# Reshaping a Nanobody Interface with an Hsp90 Activator Homologue

The starting design was a 116-residue nanobody directed at a Flavobacteriales protein containing an activator of Hsp90 ATPase homologue 1/2-like C-terminal domain.

Target sequence: MMLKRINNNSIMKESFEIKETFNAKPSEIYKAWLNSEKHAKMVDGEAECSSEEGASFTIWDGYIKGKNISLKPNEEIIQSWRTSEFNENDDDSKVIIRLKEVNDSTELTLIHSNIPEGQTQYKKGWEDHYFAPMREYFKK

Starting nanobody: EVQLVESGGGLVQAGGSLRLFCAASGFTVSDYTMAWLRQAPGKRREWVALITPQGTPNYADSVKDRFTISRDNAKNTVSLQMNSLKPEDTAIYFCARPNAMKADLWGQGTQVTVSS

Predicted structure:
């Protein structure tokens, strides 16, 4: 029997999952995600990040910021995540990156949850400003 | 053609005030998040303030309580009121239009110089 649960704050928050395949090994994507210079080239913008658990990061002039919550080398990245469009009282959202090697490529699964209600732009943002340029970055 | 044109920059004494304007053409500012960023000499560019389509302003910690972003829908402009200016606020100020995370439209910038 299916239980009806409504009016839960987590149900009203936005969330989504995206899968994308890149022509690179999991280690290449993992390193690029957590390296300032590679991340910056990948998204054509400012990036300050590191591979240290608990460390803060910023992307695109501080528009995006958060912290490395949990890091499993070449397998999984979990980060807290917010933009300058979050209200002061909004909790950080959560981004989970999972990397699975498929032949000579990687299937990246991005799970983005706990996004403030009504902020639906981020799925398109990931597709346009991360995955599209990442396809070019790893194509060479 | 879509454009953003900044104006209102200049030289001002520390503690003074200045108001910047961003005129938009080719689109309606109230349909988008609009932002101000700045770049000081020898420093990275940083976001300063933004205003959402709903009219909600957000500010960088360094300018909170001193700067106010606002929008004039009739004139299709966004403005930045800058009070209690400090020499550290010296920078080129840019108006930008974020598009689902990343700004895809930028003005040429307007210089603000705060003298002691």
């Amino acid at each position: 029997m299916m239980l009806k649960r409504i009016n839960n704050n987590s149900i009203m928050k936005e969330s989504f999952e995206i899968k994308e395949t890149f022509n690179a090994k999991p280690s290449e994507i993992y390193k690029a995600w957590l390296n300032s210079e590679k991340h910056a080239k990948m998204v054509d913008g400012e990036a300050e990040c590191s591979s240290e658990e608990g460390a803060s990061f910023t992307i695109w002039d501080g528009y995006i910021k958060g912290k490395n919550i949990s890091l499993k080398p070449n397998e999984e990245i979990i980060q807290s995540w917010r933009t300058s469009e979050f209200n002061e009282n909004d909790d950080d959202s959560k981004v989970i990156i999972r990397l699975k090697e498929v032949n000579d490529s990687t299937e990246l699964t991005l799970i983005h949850s706990n996004i403030p209600e009504g902020q639906t732009q981020y799925k398109k943002g990931w597709e346009d400003h991360y995955f599209a340029p990442m396809r070019e970055y790893f194509k060479k | 053609e879509v454009q953003l044109v900044e104006s209102g920059g200049g030289l001002v004494q520390a503690g003074g005030s200045l108001r910047l304007f961003c005129a938009a053409s080719g689109f309606t500012v109230s349909d988008y998040t609009m932002a101000w960023l700045r770049q000081a000499p020898g420093k990275r560019r940083e976001w300063v303030a933004l205003i959402t389509p709903q009219g909600t302003p957000n500010y960088a910690d360094s300018v909170k309580d001193r700067f106010t972003i606002s929008r004039d829908n009739a004139k299709n402009t966004v403005s930045l009121q800058m009070n209690s200016l400090k020499p550290e606020d010296t920078a080129i100020y840019f108006c930008a239009r974020p598009n689902a995370m990343k700004a895809d439209l930028w003005g040429q910038g307007t210089q603000v110089t705060v003298s002691s």

Residues are numbered sequentially along each chain, without an antibody numbering scheme. The nanobody's CDR3 loop set Met101 among the target's aromatic Trp60, Trp81, Tyr122 and Trp126, while CDR1 and CDR2 met the target loop around Ser84 and Glu85. From the framework, Trp47 lay against target Gly62 and Ser84, and Arg44 and Arg45 paired with acidic side chains.

All structures and effects described here were computed, and none was measured in the laboratory. Each variant carried replacements in the best nanobody so far, called the template.

## 1. Thr33→Asn, Leu50→Ser and Asn58→Lys

Thr33 in CDR1 hydrogen-bonded to target Glu85. In CDR2, Leu50 rested against target Ser84 and Glu85, and Asn58 bonded to the backbone of target Ser84 and Phe86. With all three replaced, predicted affinity fell sharply. No reliable binding arrangement emerged, and the loss could not be assigned to any one replacement.

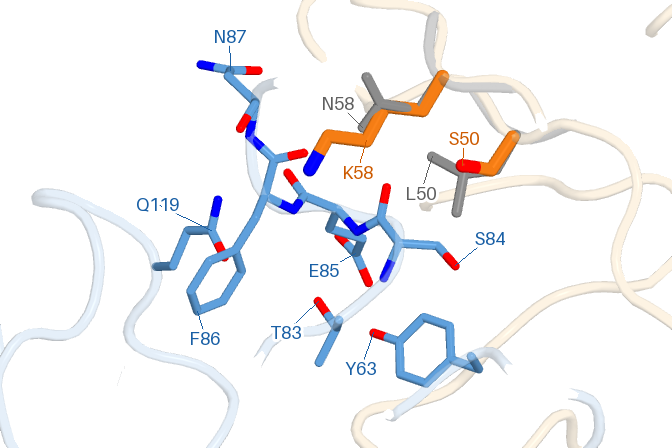
Asn58→Lys and Leu50→Ser are overlaid on the template's pose, with old side chains gray, new ones orange and target residues, including Ser84, Glu85 and Phe86, blue. Here and below, any dashes link polar atoms that lie close in one sampled model; some don't hold up in repeat predictions, and the text doesn't count them.

## 2. Asn99→His and Ala103→Pro

Within CDR3, the backbone of Asn99 hydrogen-bonded to target His129, whereas Ala103 had no lasting contact. The modelled interaction got weaker. His99 kept the bond and binder Ala100 added another to His129, but framework Leu37 lost touch with target Asp61. These mixed changes did not clearly explain the decline.

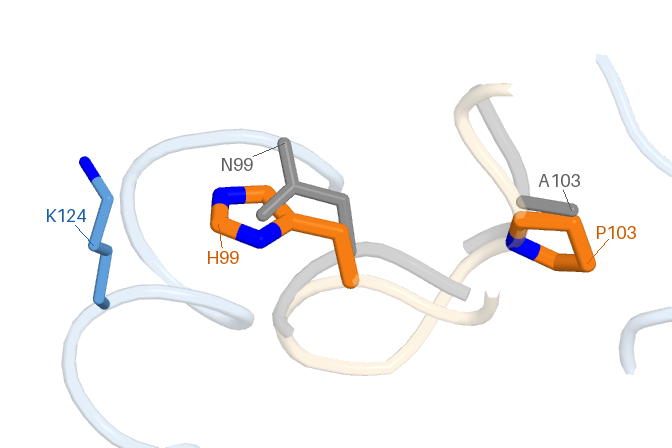
Asn99→His and Ala103→Pro are shown with target Lys124.

## 3. Leu50→Trp, Asn58→Arg and Met101→Gln

Leu50 and Asn58 lay along the target's Ser84–Phe86 stretch, and Met101 occupied the aromatic pocket. Together, the replacements were predicted to diminish binding greatly. The nanobody could not be placed with confidence. Crowding at the loop and a polar amide in a hydrophobic pocket were both plausible causes.

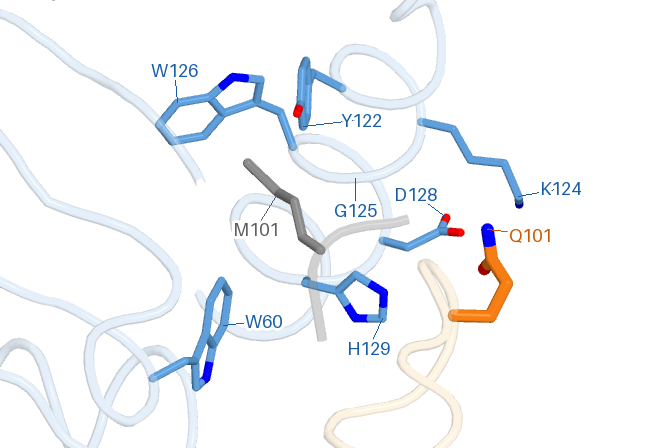
Met101→Gln is superimposed on the template's pose beside target Trp60, Tyr122 and Trp126.

## 4. Thr33→Ala and Pro57→Ile

Thr33 both touched and hydrogen-bonded to target Glu85, while Pro57 in CDR2 had no regular partner on the target. This pair was expected to enhance affinity, and the variant became the template. Ala33 still touched Glu85, so the hydrogen bond appeared dispensable. Ile57 made no persistent contact, although removing proline might have relaxed the CDR2 backbone. Neither replacement could be credited alone.

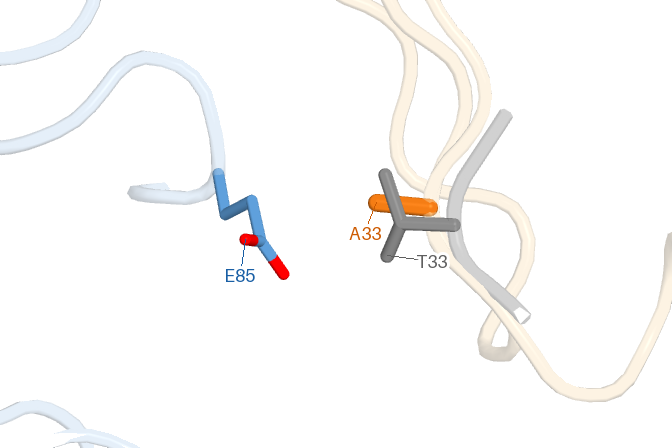
Thr33→Ala is shown beside target Glu85.

## 5. Leu50→Gln and Lys102→Leu

Leu50 now touched target Tyr63 as well as Ser84 and Glu85. Lys102 in CDR3 lay against target Trp60 and His129, bonded to the backbone of Val43 and Asp44, and formed a salt bridge with Asp44. The modelled interaction got much weaker, leaving no dependable structure. Leucine could not supply lysine's polar bonds, and glutamine made a nonpolar contact polar; either might have been responsible.

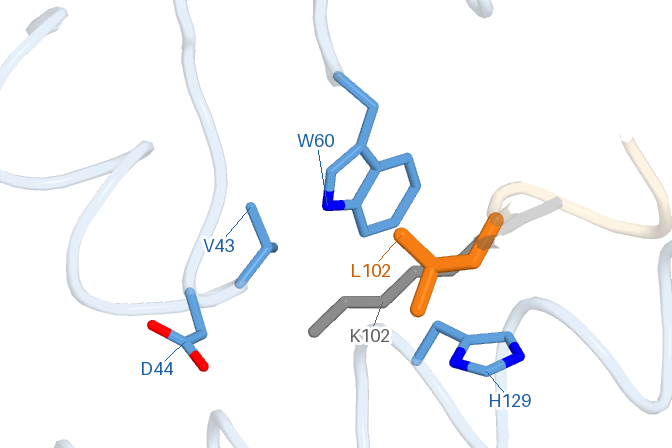
Lys102→Leu appears with target Val43, Asp44, Trp60 and His129.

## 6. Asn58→Phe

The amide of Asn58 hydrogen-bonded to the main chain of target Ser84 and Phe86. Predicted affinity fell steeply with this single replacement. Phe58 leaned on Ser84 but made neither bond, and binder Trp47 lost its own contact with Ser84. An aromatic ring was apparently a poor substitute for a side chain that satisfied the loop's polar backbone groups.

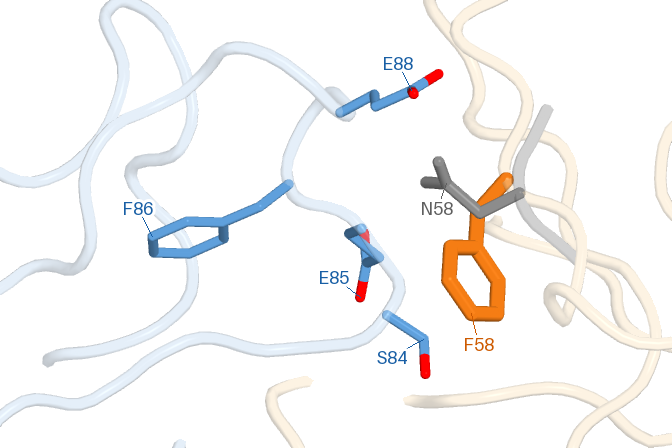
Asn58→Phe is shown against target Ser84, Glu85, Phe86 and Glu88.

## 7. Thr56→Lys, Asn58→Arg and Lys102→Asn

Thr56 in CDR2 touched and hydrogen-bonded to target Asn87, Asn58 held the neighbouring target backbone, and Lys102 reached target Val43 and Asp44. The combination was expected to reduce affinity severely. Its binding geometry remained uncertain. Disturbing polar contacts in two regions at once probably mattered, but their separate costs were unknown.

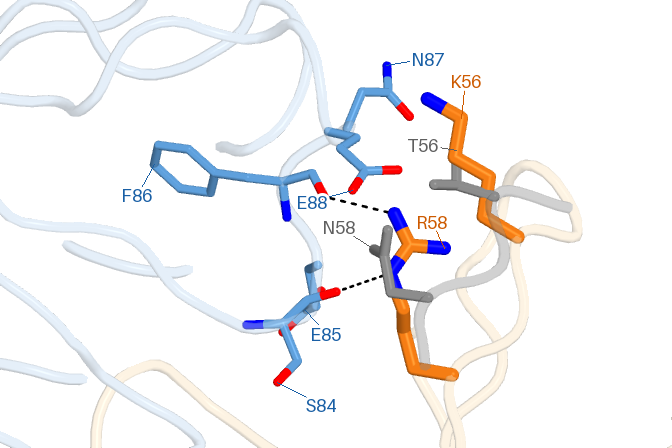
Asn58→Arg and Thr56→Lys appear along the target loop from Ser84 to Glu88.

## 8. Asn99→Val

Asn99 used its backbone to hydrogen-bond to target His129. Valine was predicted to diminish binding. The bond disappeared, and Val99 only grazed His129. Since histidine had preserved this bond, valine's branching close to the main chain may have shifted the loop, a way in which side chains can govern even backbone contacts.

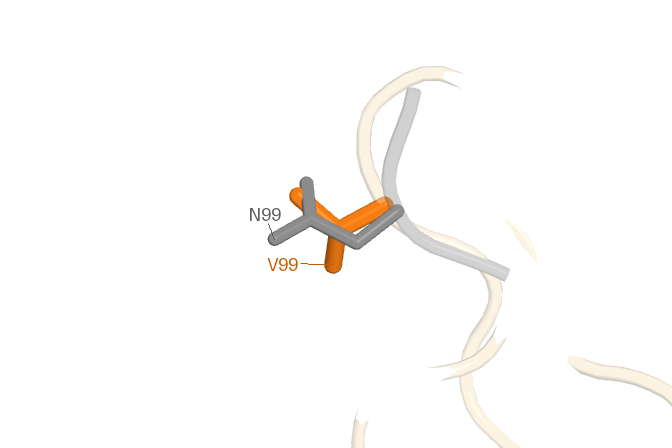
Asn99→Val is shown with no target residue near enough to be drawn.

## 9. Thr56→Lys, Ala100→Asp and Ala103→Pro

Thr56 bonded to target Asn87, Ala100 in CDR3 touched target Gln121, and Ala103 lacked a consistent contact. Predicted affinity rose, and all three replacements entered the template.

Asp100 kept the Gln121 contact and formed a salt bridge with target Lys124, despite lying near the like-charged Asp128. Pro103 settled against target Trp60 and Tyr63, while Lys56 merely brushed Asn87. The charge pair and proline's fit against aromatic rings were both plausible gains, but neither was isolated. Pro103 had made no such contacts in variant 2, suggesting that its role depended on its neighbours.

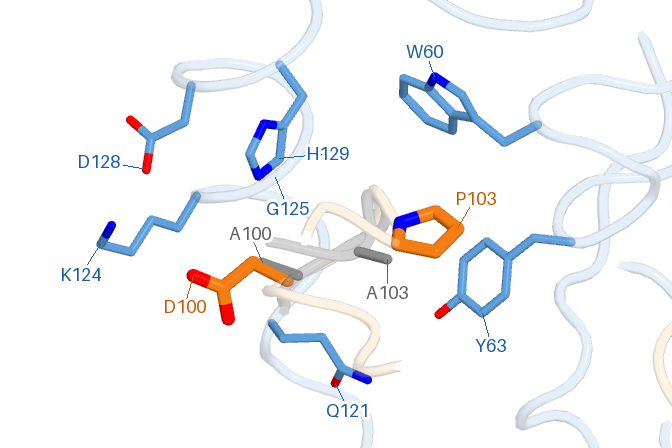
Ala100→Asp and Ala103→Pro are shown with target Trp60, Tyr63, Gln121, Lys124 and Asp128.

## 10. Lys102→Trp

In the new template, Lys102 bonded to the backbone of target Val43 and lay against Trp60 and His129. With tryptophan, the modelled interaction got far weaker. Trp102 touched both rings but lost the bond. Binder Arg45, Pro98 and Pro103 also lost their packing against target Asp61, Tyr63 and Trp60, respectively. The site seemed to suit a slender chain with a charged tip, with extra bulk unsettling nearby contacts.

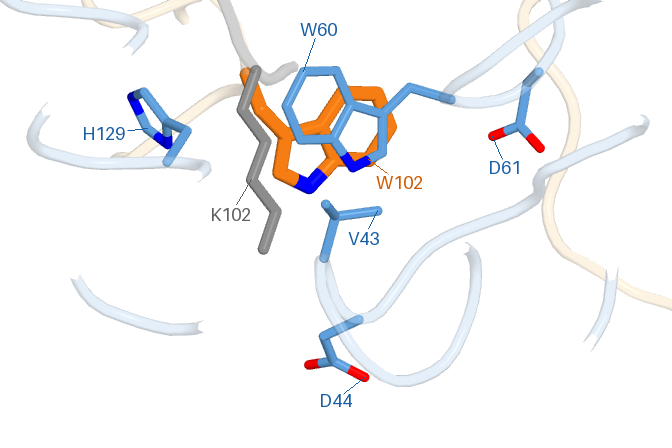
Lys102→Trp appears among target Val43, Asp44, Trp60, Asp61 and His129.

## 11. Asn58→Gly

Asn58 still bridged the backbone of target Ser84 and Phe86. Removing its side chain was expected to reduce affinity. Gly58 made no sustained contact. Because glycine could not crowd the target, the result pointed to the value of the hydrogen bonds themselves, though added flexibility might also have contributed.

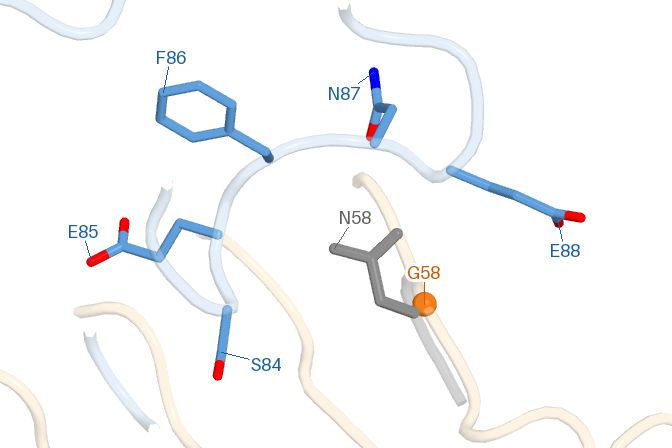
Asn58→Gly is shown beside target residues Ser84 through Glu88.

## 12. Lys56→Arg

Lys56 made only glancing contact with target Asn87. Predicted affinity was essentially unchanged by arginine, and the template kept lysine. Arg56 lay against Asn87 and hydrogen-bonded both to it and to the backbone of target Glu85. These additions brought no clear benefit, perhaps because ordering a long side chain and displacing its water offset them.

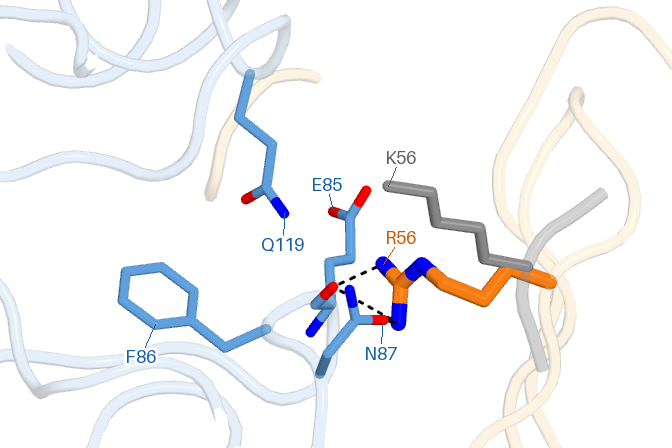
Lys56→Arg appears with target Glu85, Phe86, Asn87 and Gln119.

## 13. Leu50→Tyr, Asn58→Tyr and Met101→Phe

Leu50 and Asn58 met the target's Ser84 loop, while the pocket contacts of Met101 now included target Ile64 and Tyr130. The three aromatic replacements were predicted to diminish binding drastically. No trustworthy complex was obtained. Rigid rings may have fitted poorly, but the loss of Asn58, already costly alone, prevented a separate judgement of the other two.

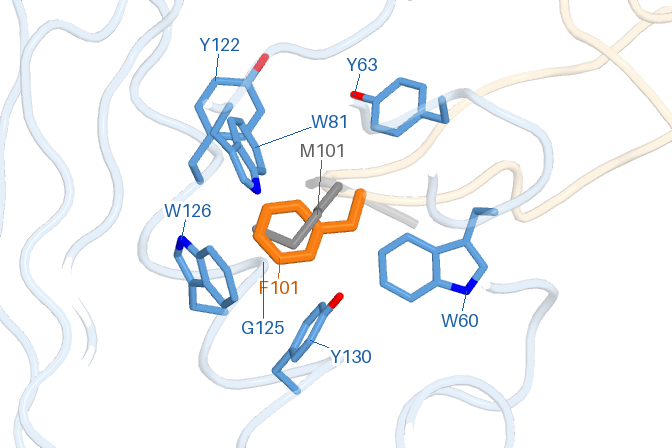
Met101→Phe is shown among target Trp60, Trp81, Tyr122, Trp126 and Tyr130.

## 14. Ala33→Glu

The methyl group of Ala33 rested against target Glu85. Predicted affinity fell a long way when glutamate took its place. The variant's position on the target could not be established, but a larger, negative side chain would probably have crowded and repelled Glu85.

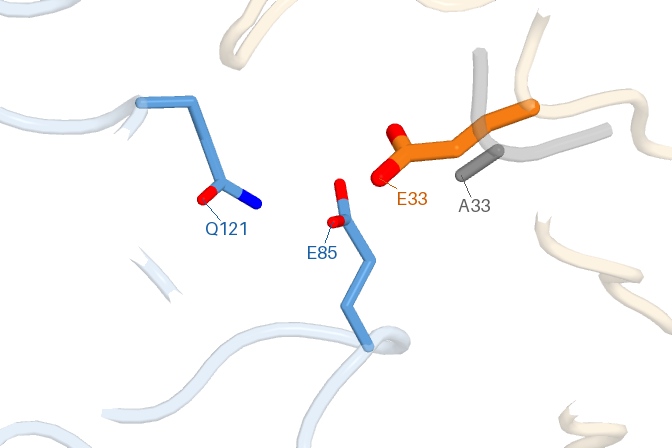
Ala33→Glu appears with target Glu85 and Gln121.

## 15. Pro98→Val

Pro98, near the start of CDR3, lay against target Tyr63. The modelled interaction got stronger, and valine was carried into the template. Val98 touched the same tyrosine, so the contacts alone did not explain the gain. Valine may have fitted the ring more closely or freed the backbone from proline's constraint.

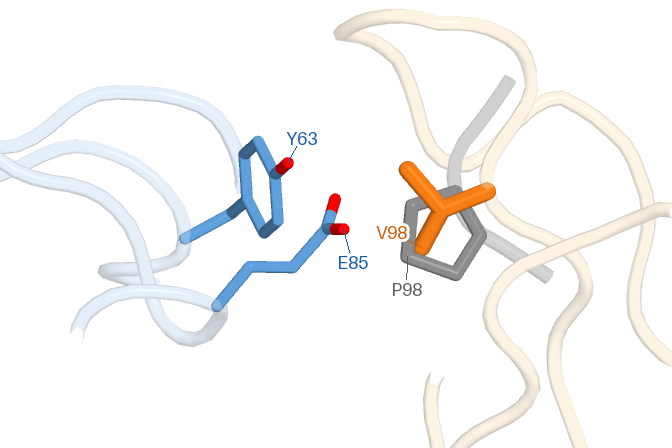
Pro98→Val is shown with target Tyr63 and Glu85.

## 16. Asn99→Arg

Asn99 retained its backbone bond to target His129. Arginine left predicted affinity about level and was not adopted. Arg99 preserved the bond and formed a salt bridge with target Asp128, but also approached the positive Lys124. Attraction and repulsion may have cancelled on this mixed-charge helix.

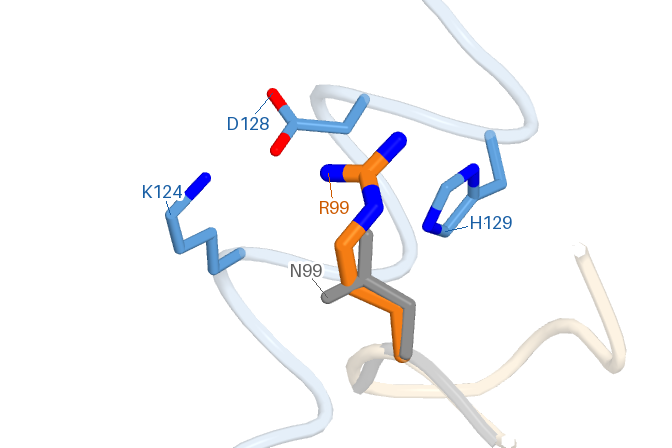
Asn99→Arg appears beside target Lys124, Asp128 and His129.

## 17. Thr52→Tyr and Asn58→Phe

Thr52 in CDR2 scarcely reached target Glu85, and Asn58 bonded to the target backbone on either side of it. These replacements were expected to reduce affinity greatly. Both rings lay against Glu85, but the backbone bonds vanished, binder Ala33 lost contact with Glu85, and binder Met101 with target Ile64. Given variant 6, Phe58 could have accounted for the decline, leaving the effect of Tyr52 unresolved.

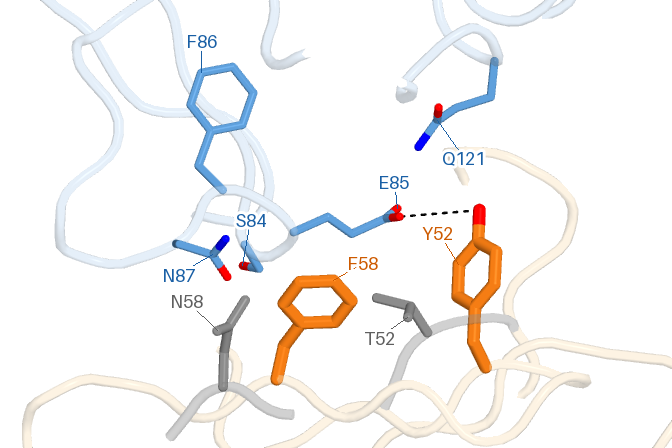
Asn58→Phe and Thr52→Tyr are shown with target Ser84, Glu85, Phe86 and Asn87.

## The resulting design and the target's preferences

Variant 15 was the best design overall, with a confidently modelled interface and predicted affinity far above the start. It carried Thr33→Ala, Thr56→Lys, Pro57→Ile, Pro98→Val, Ala100→Asp and Ala103→Pro. In its model, Lys56 hydrogen-bonded to target Asn87 and the Glu85 backbone, and framework Lys64 paired with target Glu88.

Final nanobody: EVQLVESGGGLVQAGGSLRLFCAASGFTVSDYAMAWLRQAPGKRREWVALITPQGKINYADSVKDRFTISRDNAKNTVSLQMNSLKPEDTAIYFCARVNDMKPDLWGQGTQVTVSS

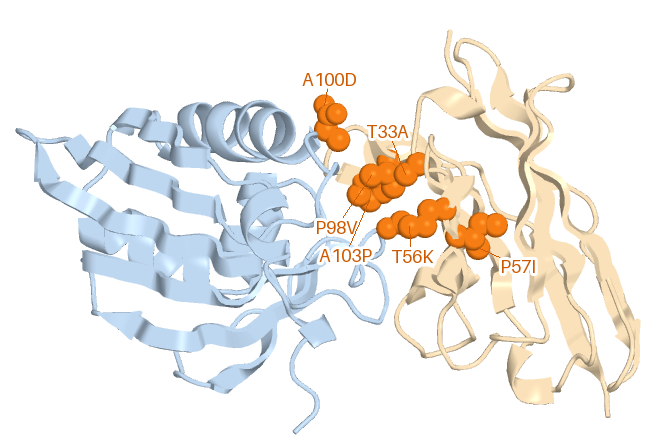
The whole complex shows the target in pale blue and the nanobody in pale orange, with side chains changed from the start as orange spheres.

Along the target's Ser84–Asn87 loop, the predictions favored a compact hydrogen-bonding amide at binder position 58, a small uncharged residue at 33, and either lysine or arginine at 56. In CDR3, they favored valine over proline at 98, a residue at 99 that preserved the backbone bond to target His129, and lysine at 102 reaching the backbone of target Val43. Asp100 beside target Lys124 and Pro103 against target Trp60 were favored as part of a combination.

Hydrophobic Met101 filled the aromatic pocket and Leu50 covered the loop, although neither was replaced alone. The framework, never varied, contributed Trp47 and positive side chains facing target Glu48, Asp61 and Glu88. The predictions argued against giving up Asn58, placing an acid at 33 or valine at 99, and putting a bulky ring at 102.